# Substitutions in an antibody Fv against a DUF2795 domain-containing protein

The target is a DUF2795 domain-containing protein from Actinomycetaceae, or possibly one domain of it: MREIYEQLAKGLFPIADQVRDDGESGLEELEYLYKYDPAAAISSASDTLINHDVKLPDHLYELFKQVGQPGDYLDEDFADLEEIYLRQ

The starting binder is an antibody Fv: VH: QVQLVESGGGVVQPGRSLRLSCAASGFNFLSTPMHWVRQAPGKGLEWVAVIFFDEDDTYSVDSVKGRFTISRDNSKNTLFLQMNSLRAEDTAVYYCAKQSVTGRLIPVLDVWGQGTTVTVSS VL: QSVLTQPPSVSAAPGQKVTISCSGSSSDSEGISISWYQQLPGTAPKLLIYDNSQRPSGIPDRFSGSKSGTSTTLGITGLQTGDEADYYCGTYDTSVDKEVFGGGTKLTVL

This is the structural model for those sequences.
Amino acid sequence: MREIYEQLAKGLFPIADQVRDDGESGLEELEYLYKYDPAAAISSASDTLINHDVKLPDHLYELFKQVGQPGDYLDEDFADLEEIYLRQ
Amino acid sequence: QVQLVESGGGVVQPGRSLRLSCAASGFNFLSTPMHWVRQAPGKGLEWVAVIFFDEDDTYSVDSVKGRFTISRDNSKNTLFLQMNSLRAEDTAVYYCAKQSVTGRLIPVLDVWGQGTTVTVSS
Amino acid sequence: QSVLTQPPSVSAAPGQKVTISCSGSSSDSEGISISWYQQLPGTAPKLLIYDNSQRPSGIPDRFSGSKSGTSTTLGITGLQTGDEADYYCGTYDTSVDKEVFGGGTKLTVL
Repeated sequence: MREIYEQLAKGLFPIADQVRDDGESGLEELEYLYKYDPAAAISSASDTLINHDVKLPDHLYELFKQVGQPGDYLDEDFADLEEIYLRQ
Repeated sequence: QVQLVESGGGVVQPGRSLRLSCAASGFNFLSTPMHWVRQAPGKGLEWVAVIFFDEDDTYSVDSVKGRFTISRDNSKNTLFLQMNSLRAEDTAVYYCAKQSVTGRLIPVLDVWGQGTTVTVSS
Repeated sequence: QSVLTQPPSVSAAPGQKVTISCSGSSSDSEGISISWYQQLPGTAPKLLIYDNSQRPSGIPDRFSGSKSGTSTTLGITGLQTGDEADYYCGTYDTSVDKEVFGGGTKLTVL
């Protein structure tokens, strides 16, 4: 579980930082939040991708799927990211 | 229905070791920083140690550095405190506490266990 | 190193109001976030107030918090005998990743 969260953050946070608007969390804020609440940090970065309709790379999709199942903390984030990923 | 239950307290002689456990349930333990806080008889609260999601990322009060080690087993939702070279001043009730992040991104200790008592006596 | 100063004790009659202060020792304490913890006799501490003034779910509104400069105050109105407890302020110092508690205040309801 820890290793999956780390790989997700490593891949996801730079993407979120690249596509974000000024009101959304940048890389430094995401890394700060990750230290104190990794699930909240991943959710915040995911919301940025969702808000900008950004498709996950295949490897991040497969990682997120492992931690985004129904009942997991990130299940709603994954459902939204999956909808975008499967579109097309 | 967050629950934290400490165990492993007891009476030990100075210089001996003791290991405390804190069983956690009802929250995402893996993602949550965990703390130990102690309270000597008739005294106030003293923070002891924290462990983060990165298990190597730990901090402790100076008086226990080199003697106490905080650790966690995420597969069993269990927090530990290994206490070596115990001294009389380590006599206290030991609480585990979970951290939460507020809307200002400031950590707070939002749920505490009932505590386990450690007495170091010759 | 942060130090939080509280009065050692306060008292008031049932139904009255009491306040408990918590003061930082450094100029940086104006920006810190204070939490308050209630410890009833023989029990574990319980989070009462966070982020200076916010109440967790289940904490009655007769418990309040406020901050003015470097000083933070816990207010308790409609005092009950069941409010007799030790009260601690605390803050998490993210620069060194350590929690700091005040010395505690014993509330007696006379």

The site on the target is mostly helical. It takes in Met1, Arg2, Tyr5 and Glu6 at the N-terminus, Glu29 and the stretch from Tyr32 to Ala40, and Tyr73 in a loop, so it mixes aromatic, aliphatic and charged side chains.

Binder residues are marked HC for the heavy chain or LC for the light chain, and numbering runs sequentially along each chain shown. All structures and binding effects described here are computed, and none has been measured. Each mutant is compared with the reference, the best design up to that point. The first reference is the starting Fv, which cannot be placed on the target with confidence.

## HC Phe52 to Trp

Replacing HC Phe52 with Trp in CDR-H2 is computed to be unfavorable. The substitution enlarges an aromatic side chain, but neither design has a reliable pose, so contacts cannot explain the loss. The starting Fv remains the reference.

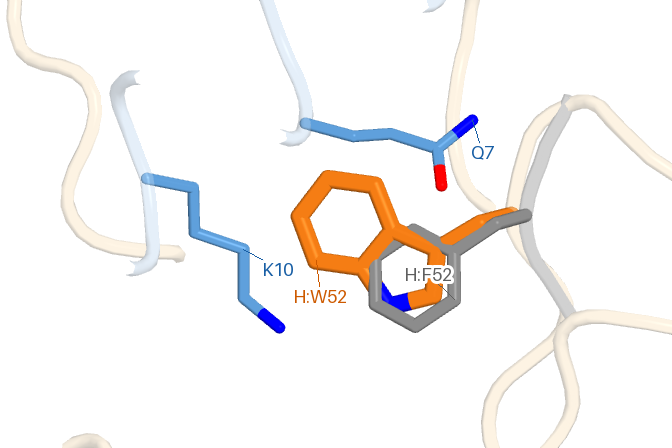
HC Phe52 to Trp with target Gln7 and Lys10, the earlier binder laid onto the mutant's pose; the old side chain is gray, the new one orange and target residues blue. Here and below, any dashes link polar atoms that lie close in one sampled model; the text counts only contacts that most of the models share.

## HC Ser31 to Asp and HC Val101 to Thr

This mutant combines HC Ser31 to Asp in CDR-H1 with HC Val101 to Thr in CDR-H3, and it scores below the reference. One substitution adds a negative charge, and the other exchanges a methyl group for a hydroxyl. The binder's placement is still uncertain, and the two effects cannot be separated. Neither substitution is kept.

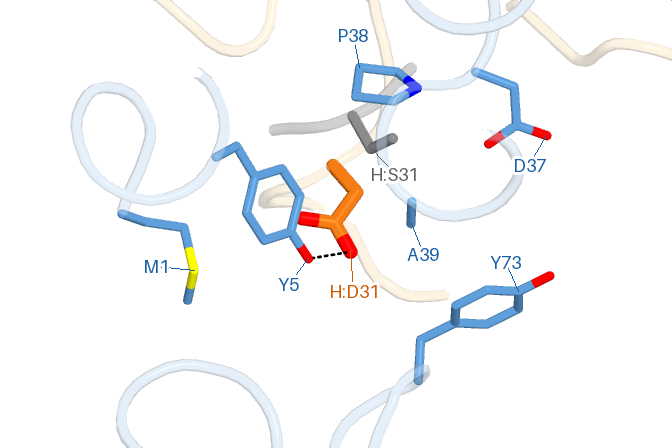
HC Ser31 to Asp with target Met1, Tyr5, Asp37, Pro38, Ala39 and Tyr73.

## HC Asn28 to Phe

With HC Asn28 to Phe in CDR-H1, predicted affinity increases greatly. The Fv now adopts a well-defined pose, in which the new ring lies against target Tyr5, Ala39 and Tyr73. These aromatic and small nonpolar side chains offer a surface that a phenyl ring can cover better than a polar amide, which probably gives the loop an anchor. The mutant becomes the reference.

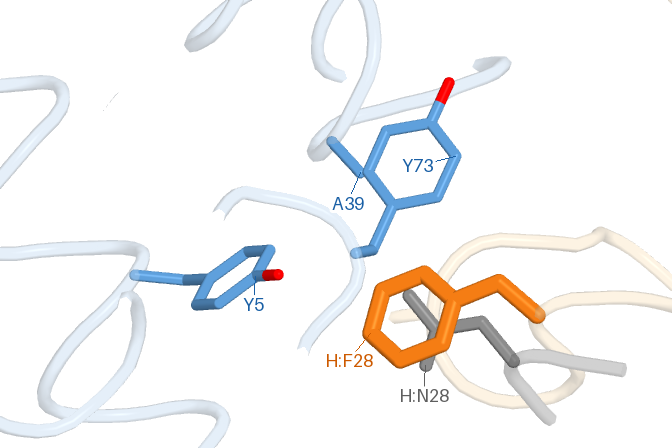
HC Asn28 to Phe with target Tyr5, Ala39 and Tyr73.

## HC Asp57 to Thr

HC Asp57 to Thr, in CDR-H2, leaves predicted affinity about the same. The aspartate only grazes target Lys35, and the threonine makes no lasting contact. Nearby, HC Asp54 trades its salt bridge with target Arg2 for a backbone hydrogen bond, while HC Asp56 gains a salt bridge to that arginine. The loop appears to exchange one charge pairing for a comparable one. HC Asp57 is retained.

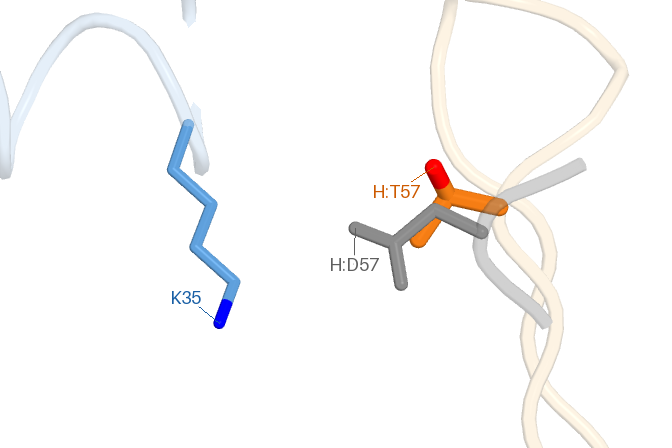
HC Asp57 to Thr with target Lys35.

## HC Leu30 to Val

Shortening HC Leu30 to Val in CDR-H1 is computed to be roughly neutral. Leucine rests against target Met1, which valine scarcely reaches. Packing is also lost between HC Phe28 and target Tyr5, HC Ser31 and target Ala39, and HC Phe53 and target Tyr34, while HC Asp54 gains contact with target Arg2. These shifts have little net effect, suggesting that the leucine contributes only modestly. The reference is unchanged.

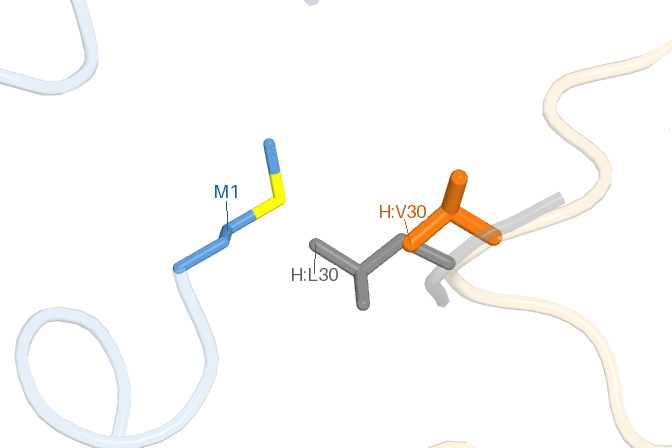
HC Leu30 to Val with target Met1.

## HC Leu30 to Phe

The mutant carrying HC Leu30 to Phe is predicted to bind better. Where leucine meets only target Met1, phenylalanine spreads across Met1, Arg2 and Tyr5. A flat ring suits methionine, arginine and tyrosine neighbors, and its greater reach is the likely advantage. This would also explain why leucine and valine behave alike, since neither spans the patch. HC Phe30 is carried forward.

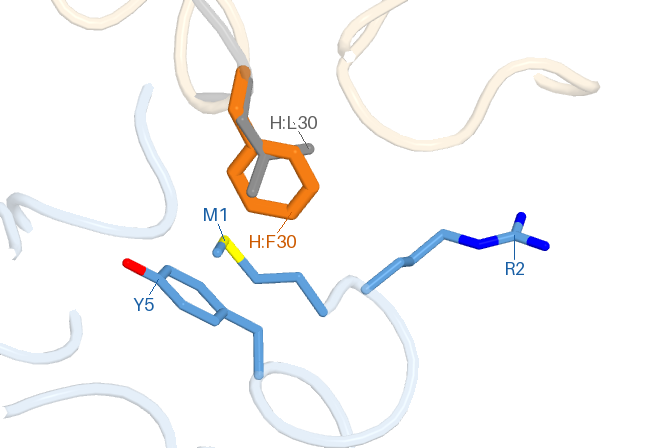
HC Leu30 to Phe with target Met1, Arg2 and Tyr5.

## HC Pro107 to Leu

In CDR-H3, HC Pro107 to Leu is expected to help. Both residues touch target Tyr36, and the new contacts arise elsewhere: HC Leu105 meets target Leu33, LC Thr94 meets target Tyr32, and HC Asp54 settles against target Arg2. Leucine keeps the position nonpolar while lifting proline's restriction on the backbone, which may let the loop and its neighbors fit more closely. The substitution joins the reference.

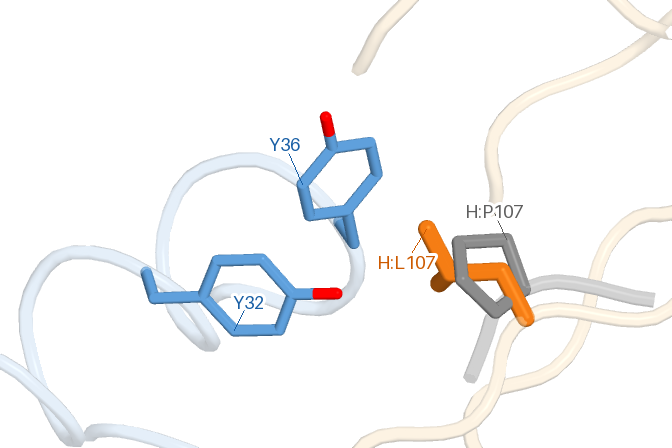
HC Pro107 to Leu with target Tyr32 and Tyr36.

## HC Pro33 to Tyr

When HC Pro33 in CDR-H1 changes to Tyr, predicted affinity decreases sharply. The compact proline sits against target Tyr36, whereas the mutant has no dependable pose at all. A plausible reading is that the space beside target Tyr36 cannot hold another large ring at this position. The reference keeps HC Pro33.

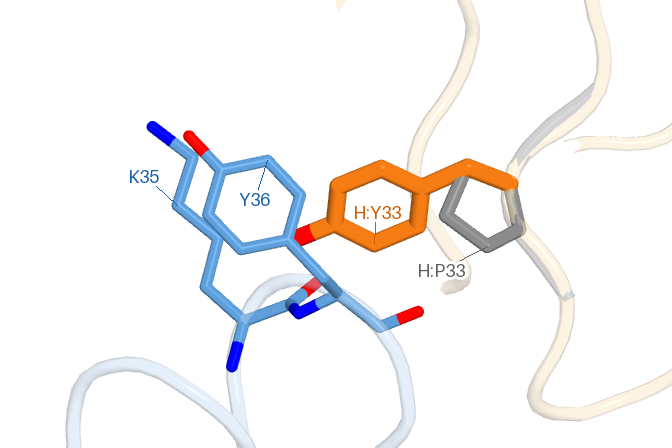
HC Pro33 to Tyr with target Lys35 and Tyr36, the mutant laid onto the reference's pose.

## HC Phe30 to Ala and HC Leu107 to Pro

Together, HC Phe30 to Ala and HC Leu107 to Pro score far below the reference. Alanine gives up the ring's contacts with target Met1, Arg2 and Tyr5. HC Phe28 picks up Met1 and Tyr5, evidently without making up the difference. The restored proline still touches target Tyr36, but HC Leu105 loses target Leu33 and LC Thr94 loses target Tyr32.

Restoring proline undoes an earlier gain, so some decline is expected. The larger drop here suggests that removing the ring at HC position 30 adds a cost of its own. Both substitutions are discarded.

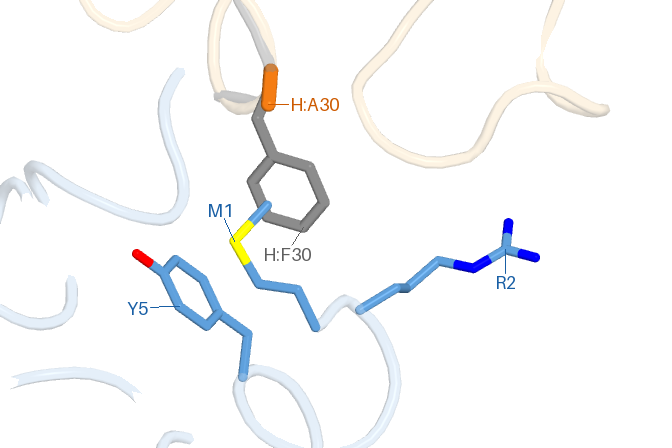
HC Phe30 to Ala with target Met1, Arg2 and Tyr5.

## HC Phe53 to Trp and HC Leu107 to Pro

Pairing HC Phe53 to Trp in CDR-H2 with HC Leu107 to Pro gives a mutant that is predicted to bind worse. The phenylalanine lies among target Arg2, Tyr5, Tyr34 and Pro38. Tryptophan keeps most of these neighbors but exchanges Tyr5 for Glu6, and HC position 107 stays in contact with target Tyr36.

An acidic neighbor may suit the ring less well than an aromatic one. However, the return to proline could account for the decline by itself, so the effect of tryptophan remains unresolved. The reference stands.

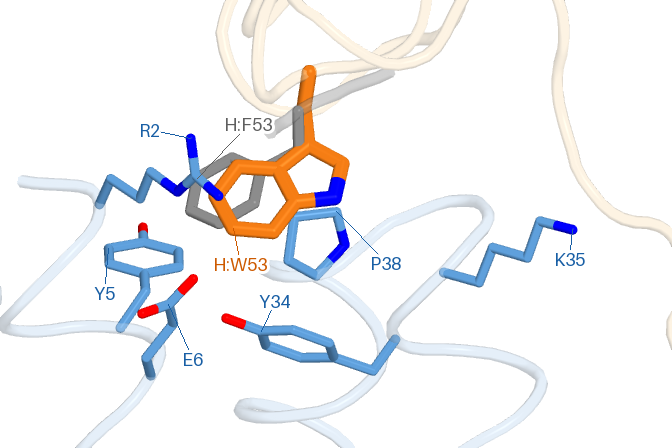
HC Phe53 to Trp with target Arg2, Tyr5, Glu6, Tyr34, Lys35 and Pro38.

## HC Phe28 to Ser

HC Phe28 to Ser is computed to be strongly unfavorable. In the reference the ring covers target Ala39 and Tyr73, while serine holds no stable contact. HC Ser31 also loses its hydrogen bonds to target Asp37 and the backbone of Ala39, as though the ring had been holding CDR-H1 in place.

Several polar interactions appear: HC Asp57 forms a salt bridge with target Lys35, HC Tyr59 hydrogen-bonds to the same lysine, and LC Thr94 hydrogen-bonds to target Tyr32. HC Asp54 is also no longer close to the like charge of target Glu6. These apparent gains do not offset the loss. With both asparagine and serine faring far worse than phenylalanine, the position seems to need a large nonpolar surface. HC Phe28 stays.

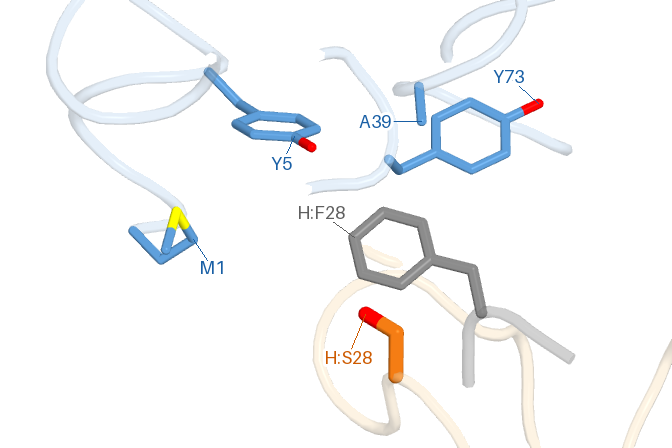
HC Phe28 to Ser with target Met1, Tyr5, Ala39 and Tyr73.

## HC Leu105 to Phe

The CDR-H3 substitution HC Leu105 to Phe scores about level with the reference. Either side chain lies against target Glu29, Tyr32 and Leu33. Unlike the same exchange at HC position 30, this one reaches no new target residue, which may be why the ring brings no advantage. HC Leu105 is kept.

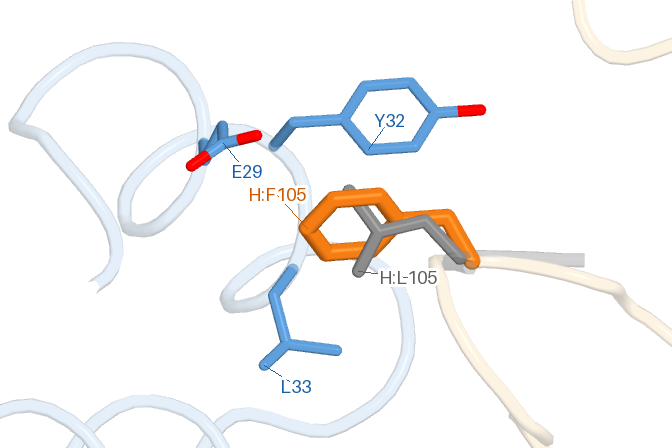
HC Leu105 to Phe with target Glu29, Tyr32 and Leu33.

## HC Tyr59 to Val

Changing HC Tyr59 to Val in CDR-H2 is computed to be favorable. Tyrosine only brushes target Lys35, valine makes no persistent contact, and LC Thr94 loses its packing against target Tyr32. The contacts do not explain the improvement. An effect on the binder's own conformation is possible but untested. The mutant becomes the reference.

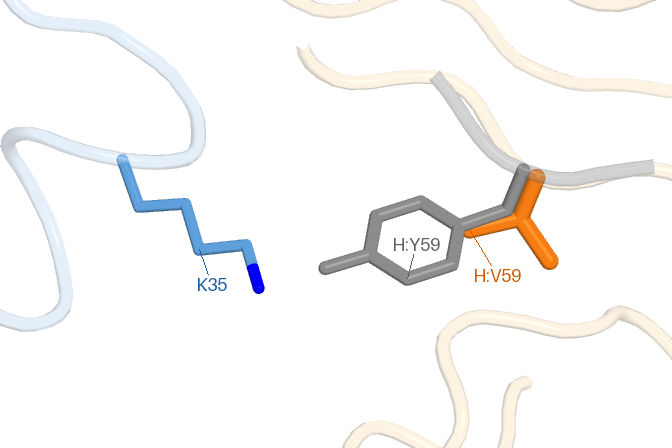
HC Tyr59 to Val with target Lys35.

## HC Asp57 to Glu

Lengthening HC Asp57 to Glu makes little difference to predicted affinity. The extra methylene lets the carboxylate form a salt bridge with target Lys35, which aspartate hardly reaches. The attraction may be cancelled by the cost of desolvating and ordering flexible charged side chains. Aspartate, threonine and glutamate have all performed similarly here, and the reference retains aspartate.

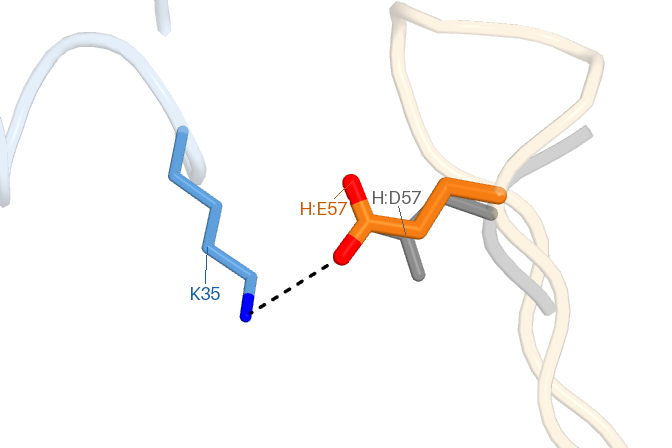
HC Asp57 to Glu with target Lys35.

## HC Pro33 to Val and HC Gln99 to Leu

With HC Pro33 to Val in CDR-H1 and HC Gln99 to Leu in CDR-H3, predicted affinity increases. Valine preserves proline's contact with target Tyr36 and, unlike the tyrosine tried earlier, adds little bulk. Leucine presses against the same target ring, where glutamine makes only glancing contact. The pair probably gives target Tyr36 a more complete nonpolar enclosure, although neither substitution can be credited alone. Both are carried forward.

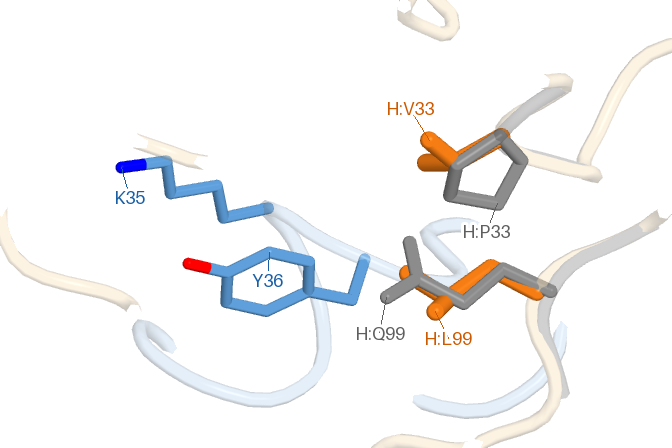
HC Pro33 to Val and HC Gln99 to Leu with target Lys35 and Tyr36.

## The resulting design

The best design carries HC Asn28 to Phe, Leu30 to Phe, Pro33 to Val, Tyr59 to Val, Gln99 to Leu and Pro107 to Leu, with the light chain unchanged. It is predicted to bind far better than the starting Fv, and its interface is modelled with confidence.

Its sequence is: VH: QVQLVESGGGVVQPGRSLRLSCAASGFFFFSTVMHWVRQAPGKGLEWVAVIFFDEDDTVSVDSVKGRFTISRDNSKNTLFLQMNSLRAEDTAVYYCAKLSVTGRLILVLDVWGQGTTVTVSS VL: QSVLTQPPSVSAAPGQKVTISCSGSSSDSEGISISWYQQLPGTAPKLLIYDNSQRPSGIPDRFSGSKSGTSTTLGITGLQTGDEADYYCGTYDTSVDKEVFGGGTKLTVL

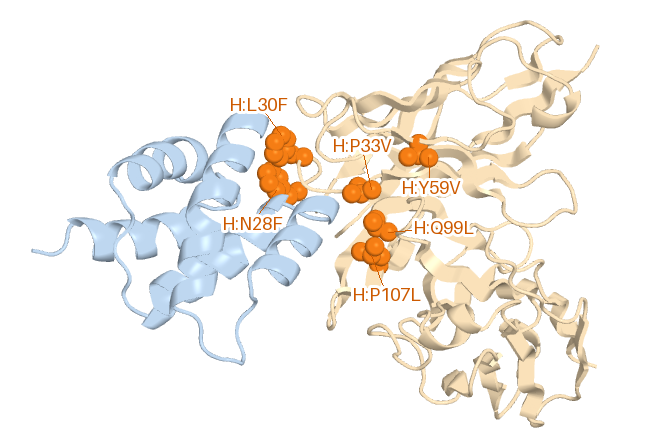
The whole final complex, with the target in pale blue, the binder in pale orange and the side chains that differ from the start as orange spheres.

## What the predictions favor against this target

The predictions favor aromatic rings over the target's N-terminus and the neighboring surface. HC Phe28, against target Ala39 and Tyr73, has the strongest support. HC Phe30 spans target Met1, Arg2 and Tyr5, and HC Phe53 extends the coverage to target Tyr34 and Pro38. Among these rings, the small polar HC Ser31 hydrogen-bonds to target Asp37 and the backbone of Ala39.

They also favor a largely nonpolar pocket around target Tyr36, with a compact residue at HC position 33 and leucines at HC positions 99 and 107. HC Phe52, HC Val101 and LC Tyr92 complete the lining. Beside it, either leucine or phenylalanine at HC position 105 covers target Glu29, Tyr32 and Leu33.

Acidic residues meet the site's positive charges in the final model. HC Asp54 and HC Glu55 pair with target Arg2, and LC Asp97 pairs with target Lys35 while hydrogen-bonding to Tyr36. A further salt bridge from HC position 57 brings no computed benefit, and HC position 59 does better with valine than tyrosine for reasons the contacts leave open.

The predictions argue most clearly against small polar residues at HC position 28 and a bulky ring at HC position 33. They also disfavor proline at HC position 107 and, less directly, alanine at HC position 30. Tryptophan at HC position 52 and the pairing of HC Asp31 with HC Thr101 are computed to be unfavorable too, though both were tried only before the binder had a defined pose.